The target was a cupin domain protein from Pseudomonadota.

Target sequence: MRRIVTGHDRGKSVVMIDSPPSRSIGEDVGGLYEIWNTDGDPINSSDSSDKADIDIVLSPAKNGTKFRYFKINPTPDGVPPEILENLAAEAFKKIGAEHERVDTTKHPTMHKTKTIDYIILLEGDVTLLLDEDEVVLQPFDVVVQRGTNHAWINNGSEPALFIAVLIDANINE

Starting nanobody (the binder), numbered sequentially along the chain: EVQLVESGGGLVQAGGSLRLSCVASGITISDNFLAWYRQPPGNERDWVATISETLIKEADSVKGRFTVSRDNAKNTLYLQMNSLEPEDTATYYCWDMNRYIWGQGTLVTVSS

Predicted complex (target, then binder):
């Protein structure tokens, strides 16, 4: 994972950052890998600080955005539902997102955020599970997640890789 | 760089006992969900037991006979197997449920 962030130096375009993600969390449960954040309105291009270099939470600040890679691990085979529920609960806790979990009756990883998300599957065999529908994804499929209950189900044997922009939003169901 | 190494398998008579060990490197076992699985000859891998900081559970098929435990100082996972039966004959695997990393396995043969 490599991020390139551009900026201005005396009116000329330059590379400001050429590095891996600024921070990551929960790598053992898949993980979040932070590229760039914005933290309010208006966005000021003269602010050269790396706002992704902060303690990680799942959702952006009010009127903010989060740009990240995230990984989803495969589901362990043959374990009782209680173990799957505990594994999911620990994973959401590790990424600071336990309060974003919803009713897990349909799947242990059901959750939502108060965001509009632009999401691209880069690698893996994933099903998007919603309350009333499910969609089998292929690499490079695009999802616009509009604050809906969902789970990412990895049907493969290796971690699935996504890239996403989460945009703080007012969600009306 | 993460490795799981099982040991302690062998031949044992029915009714006997064995203790399997899984030594971990590259991870800290106290921070992870670790499991024992077994693969009987010609069959798929079956879940045996799971341990984490908050959970210890053994499969119903080994209930009361097998106990999973760990020694955090030695970074080692254990499976104590008592009252062994011929149906327990399998290769036993240690597995990191978080990272999807398997050990190479240790063979247990239970003779009648």

All structures and binding outcomes were computed predictions, not measurements.

The first mutant carried N32→H and F33→H in the binder's CDR1 and L55→M in CDR2. N32 had grazed target D28, F33 had rested against helical N86, L87 and E90, and L55 against I83. Here the replacements raised predicted binding, and the mutant became the parent, the best design so far and the base for further changes. H32 hydrogen-bonded to target D28, H33 added a hydrogen bond to N86, and M55 extended to E82 and N86. Binder D31 gained a salt bridge with target K94, although it also neared the like-charged D28. Histidine probably suited this polar surface by combining ring packing with hydrogen bonding.

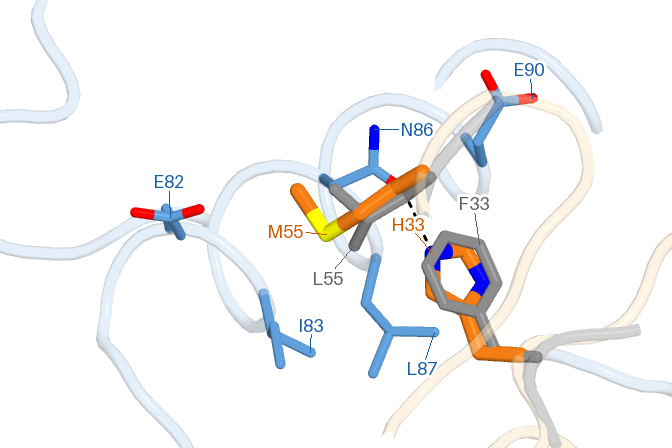
F33→H and L55→M beside target E82, I83, N86, L87 and E90, with old side chains gray, new ones orange and target residues blue. Dashes in these pictures mark polar contacts in a single prediction; only those that persist from model to model count as bonds in the text.

H33→F and M55→Y next altered two residues lying on the target helix around N86. Predicted affinity, with the parent as reference, decreased sharply. No reliable complex emerged. Since F33 had been accommodated in the starting design, the bulky tyrosine was the likelier culprit.

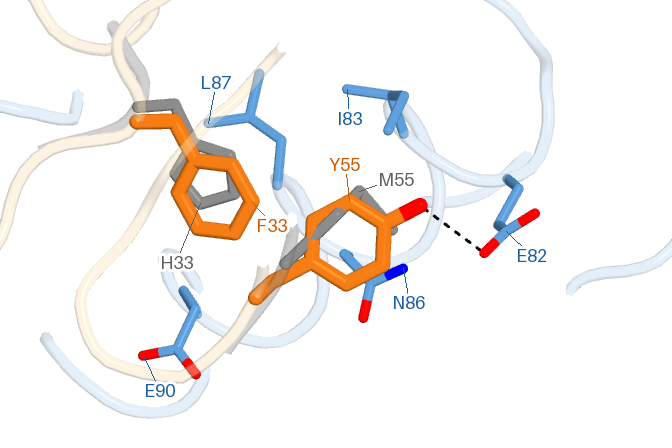
H33→F and M55→Y near target E82, I83, N86, L87 and E90.

H32→N and H33→F removed the histidines bonded to target D28 and N86, while R99→A shortened a CDR3 residue lying against D28. In comparison to the parent, this mutant showed a loss of predicted affinity. A99 made a backbone hydrogen bond with D28 and F33 still covered the helix, but both histidine bonds and the bridge from binder D31 to target K94 disappeared, which plausibly explained the decline.

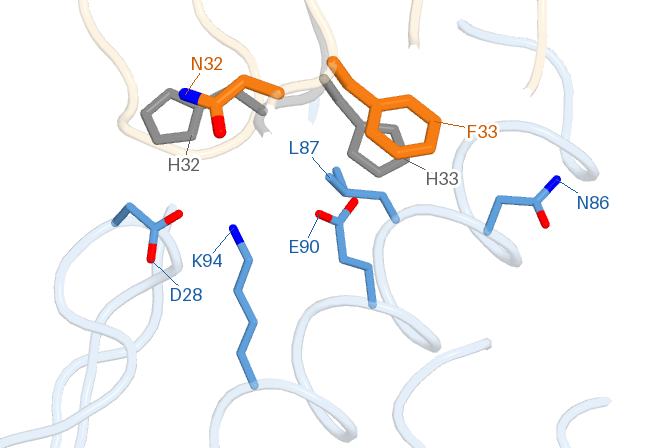
H32→N and H33→F with target D28, N86, L87, E90 and K94.

T50→D changed a CDR2 residue touching target I83, and Y100→D a CDR3 residue resting on P74 and S157. Given these replacements, the model expected greatly diminished binding. It found no dependable placement. Carboxylates are costly to bury against isoleucine or proline, so either could have been responsible.

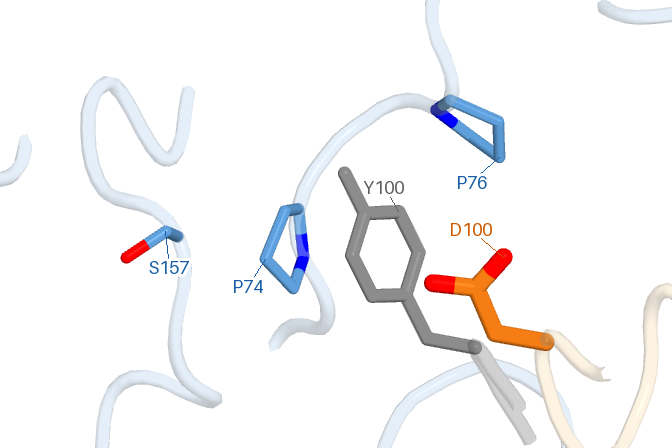
Y100→D near target P74, P76 and S157.

S30→K altered a CDR1 position without a stable contact, and M55→I the side chain spanning target E82, I83 and N86. Here the pair lowered predicted binding severely. The binder's position became uncertain. Branched isoleucine may have lacked methionine's flexible reach, though the lysine could not be excluded.

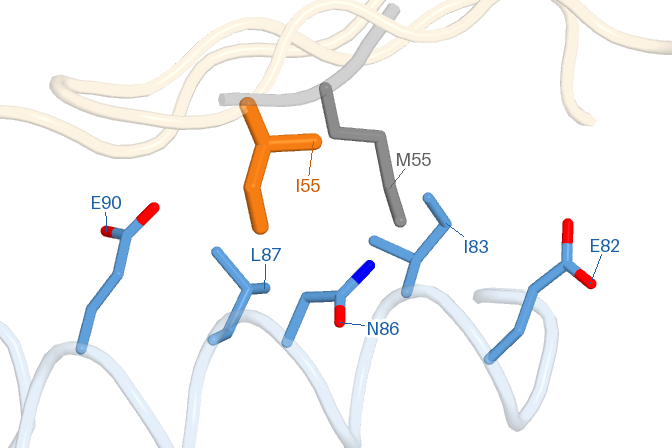
M55→I beside target E82, I83, N86, L87 and E90.

M55→L revisited that helix contact, together with N98→D in CDR3, where asparagine had hydrogen-bonded to target D28 and, through its backbone, to N73. Modelled affinity decreased relative to the parent. L55 no longer reached E82, D98 only brushed the target, and binder D31 lost its salt bridge. Repulsion between the new aspartate and target D28 was a likely contributor.

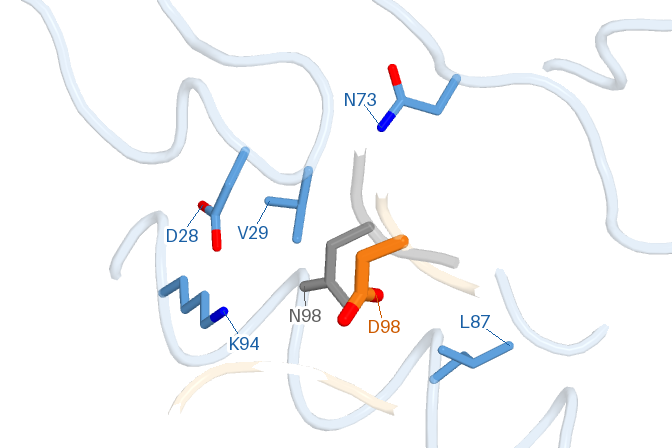
N98→D among target D28, V29, N73, L87 and K94.

M97→W enlarged a CDR3 side chain nestled against target P76 and I83, while N98→L replaced the amide bonded to D28. Compared with the parent, the mutant showed a large loss of predicted affinity. No trustworthy structure resulted. Tryptophan may have crowded the site, and leucine offered the aspartate no polar partner.

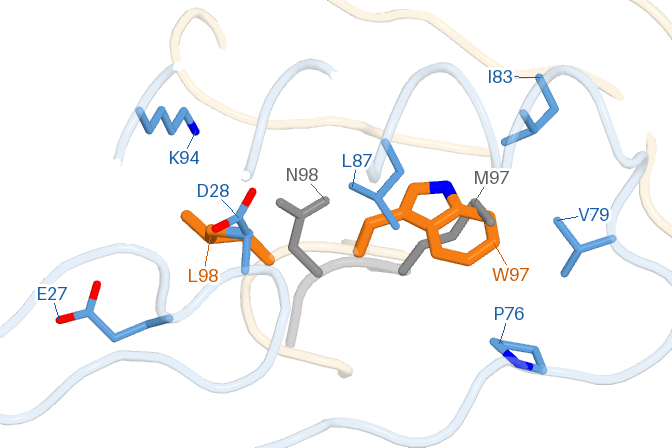
M97→W and N98→L near target D28, P76, V79, I83 and L87.

In CDR2, T50→S removed a methyl group from the residue touching target I83, and T54→V removed a hydroxyl where threonine had bonded to N86. The model expected much weaker binding. It could not settle on a complex, suggesting that the small nonpolar contact, the hydrogen bond or both mattered.

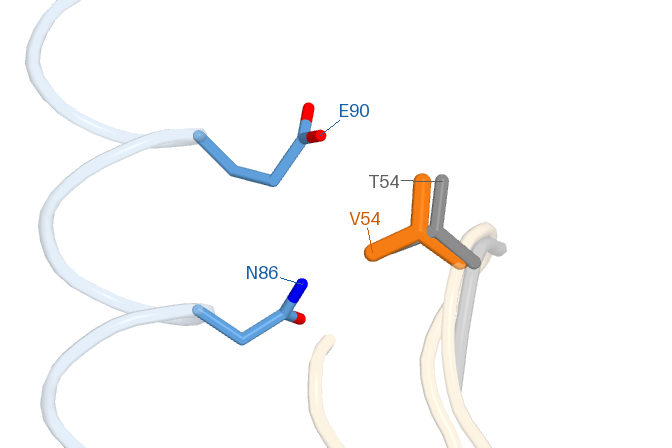
T54→V, overlaid on the parent's pose, with target N86 and E90.

T50→D and N98→L were then combined, at the contacts with target I83 and D28 respectively. Here predicted binding fell steeply. The docking was again unreliable. A charge beside a hydrocarbon and a hydrocarbon beside a charge both seemed poor matches, but neither was tested alone.

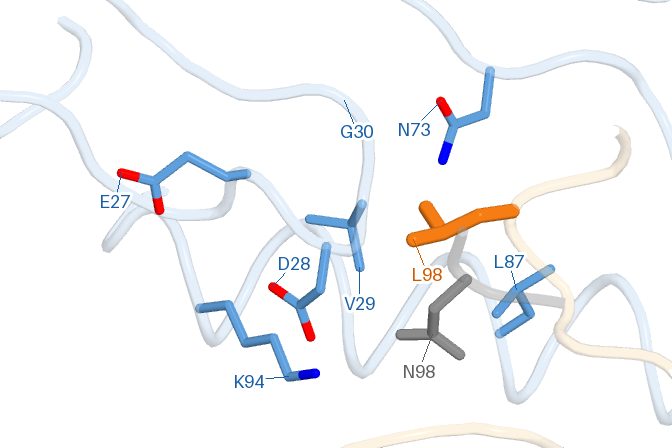
N98→L, overlaid on the parent's pose, near target E27, D28, V29 and N73.

M97→L, N98→T and R99→A remodelled CDR3, where methionine had touched target P76 and I83 and the other two had contacted D28. Predicted affinity, with the parent as reference, increased greatly, and this mutant became the new parent. L97 lay against target P76 and L87, T98 kept the backbone bond to N73, and A99 made only glancing contact. Leucine may have fitted the nonpolar patch better, and binder E53 no longer lay near the like-charged target E90. Several hydrogen bonds were lost, however, so the contacts did not fully explain the gain.

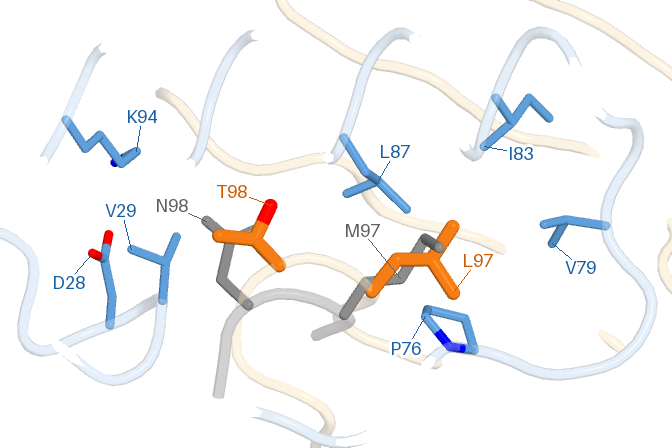
M97→L and N98→T among target D28, V29, P76, V79, I83 and L87.

H32→N, L97→M and T98→N restored starting residues at the contacts with target D28, with P76 and L87, and with N73, respectively. Against the parent, the mutant showed a major loss of computed affinity. M97 moved from L87 toward V79 and I83, N32 barely reached D28, and binder D31 lost its bridge to K94. Because A99 remained, alanine alone seemed insufficient to sustain the earlier gain.

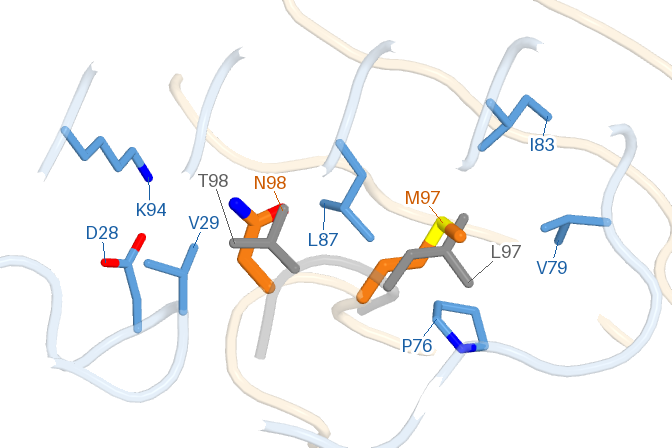
L97→M and T98→N with target D28, P76, V79, I83 and L87.

L97→I and T98→N changed the same CDR3 pair, which had engaged target P76, L87 and N73, while leaving H32 in place. The model expected greatly diminished binding. I97 lost P76 and only skimmed L87, N98 leaned on D28 without bonding to N73, and binder H32 lost its hydrogen bond. Branching nearer the backbone at position 97 may have displaced the loop, although the asparagine could also have done so.

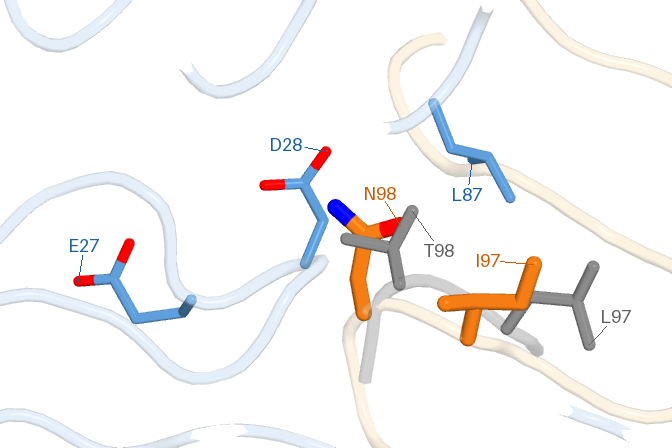
L97→I and T98→N near target E27, D28 and L87, with the parent overlaid on the mutant's pose.

H32→K and H33→Y replaced the histidines contacting target D28 and the helix at N86, L87 and E90. Here the changes lowered predicted binding. K32 found no lasting partner, Y33 lost E90, and the salt bridge of binder D31 broke. Positive charge apparently could not substitute for histidine's geometry beside D28.

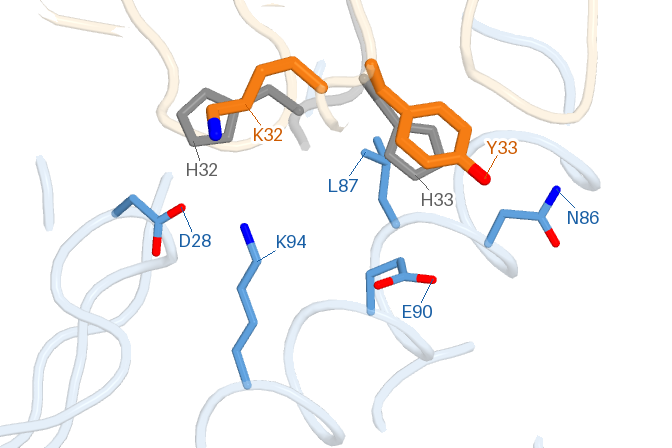
H32→K and H33→Y with target D28, N86, L87, E90 and K94.

T50→A, L97→G and Y100→P altered residues resting on target I83, on P76 and L87, and on P74, P76 and S157, respectively. Predicted affinity decreased drastically from that of the parent. No credible complex was found, probably because all three replacements removed packing surface, while glycine and proline also changed the loop's flexibility.

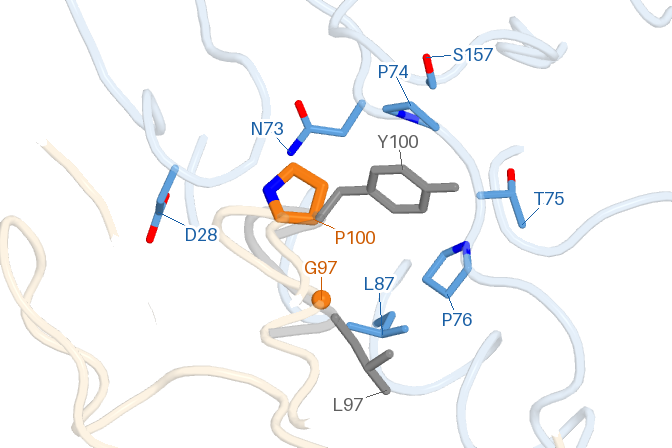
L97→G and Y100→P, overlaid on the parent's pose, near target P74, P76, L87 and S157.

E53→N in CDR2 and W95→N at the base of CDR3 changed residues with no persistent target contact. In comparison to the parent, the mutant showed a gain in predicted affinity, and it became the parent in turn. Neither asparagine made a steady contact, so the cause was unclear. Removing a negative charge that faced an acidic target may have helped.

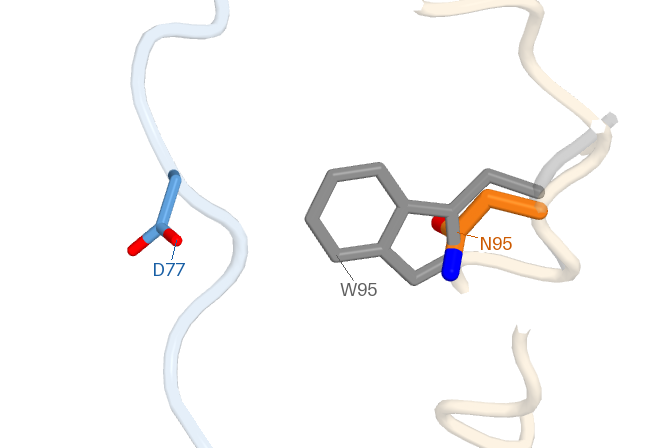
W95→N near target D77.

T54→Y enlarged a residue grazing target N86, L97→I reshaped one touching P76, V79 and L87, and Y100→D replaced the ring on P74 and S157. Given these replacements, the model expected far weaker binding. The complex could not be placed with confidence. Both CDR3 changes had appeared in other poor mutants, but their separate effects remained unknown.

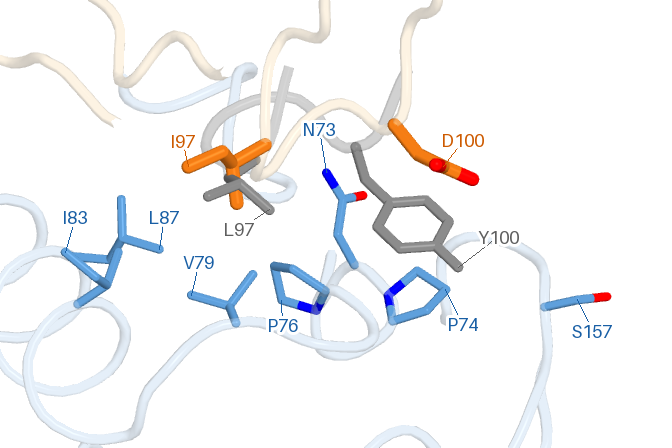
L97→I and Y100→D near target P74, P76, V79, L87 and S157.

The best design overall was the mutant that introduced N53 and N95, which also carried H32, H33, M55, L97, T98 and A99. It had a confidently modelled interface and was predicted to bind far better than the starting nanobody.

Final sequence: EVQLVESGGGLVQAGGSLRLSCVASGITISDHHLAWYRQPPGNERDWVATISNTMIKEADSVKGRFTVSRDNAKNTLYLQMNSLEPEDTATYYCNDLTAYIWGQGTLVTVSS

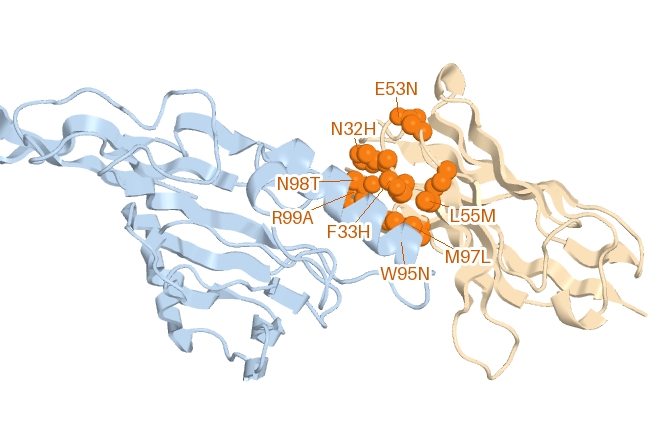
The whole final complex, with the target pale blue, the binder pale orange and side chains differing from the start as orange spheres.

The predictions favored a binder that covered the target's nonpolar loop and helix residues with closely fitted side chains: leucine at 97 on P76, V79 and L87, tyrosine at 100 on P74, threonine at 50 on I83, and flexible methionine at 55 along the helix. At the polar margin, they favored histidine at 32 bonded to target D28, histidine at 33 against N86 and L87, aspartate at 31 paired with K94, and threonine at 98 with its backbone bonded to N73. Binder Y37, W47 and K57, never varied, supplied a hydrogen bond to the target's D77 backbone, packing on V79, P80 and I83, and a salt bridge with E82.

The predictions disfavored mutants with aspartate at binder positions 50, 98 or 100, smaller residues at 50, tyrosine or isoleucine at 55, and tryptophan, isoleucine or glycine at 97. Because replacements were always made in groups, these preferences were inferences from combinations.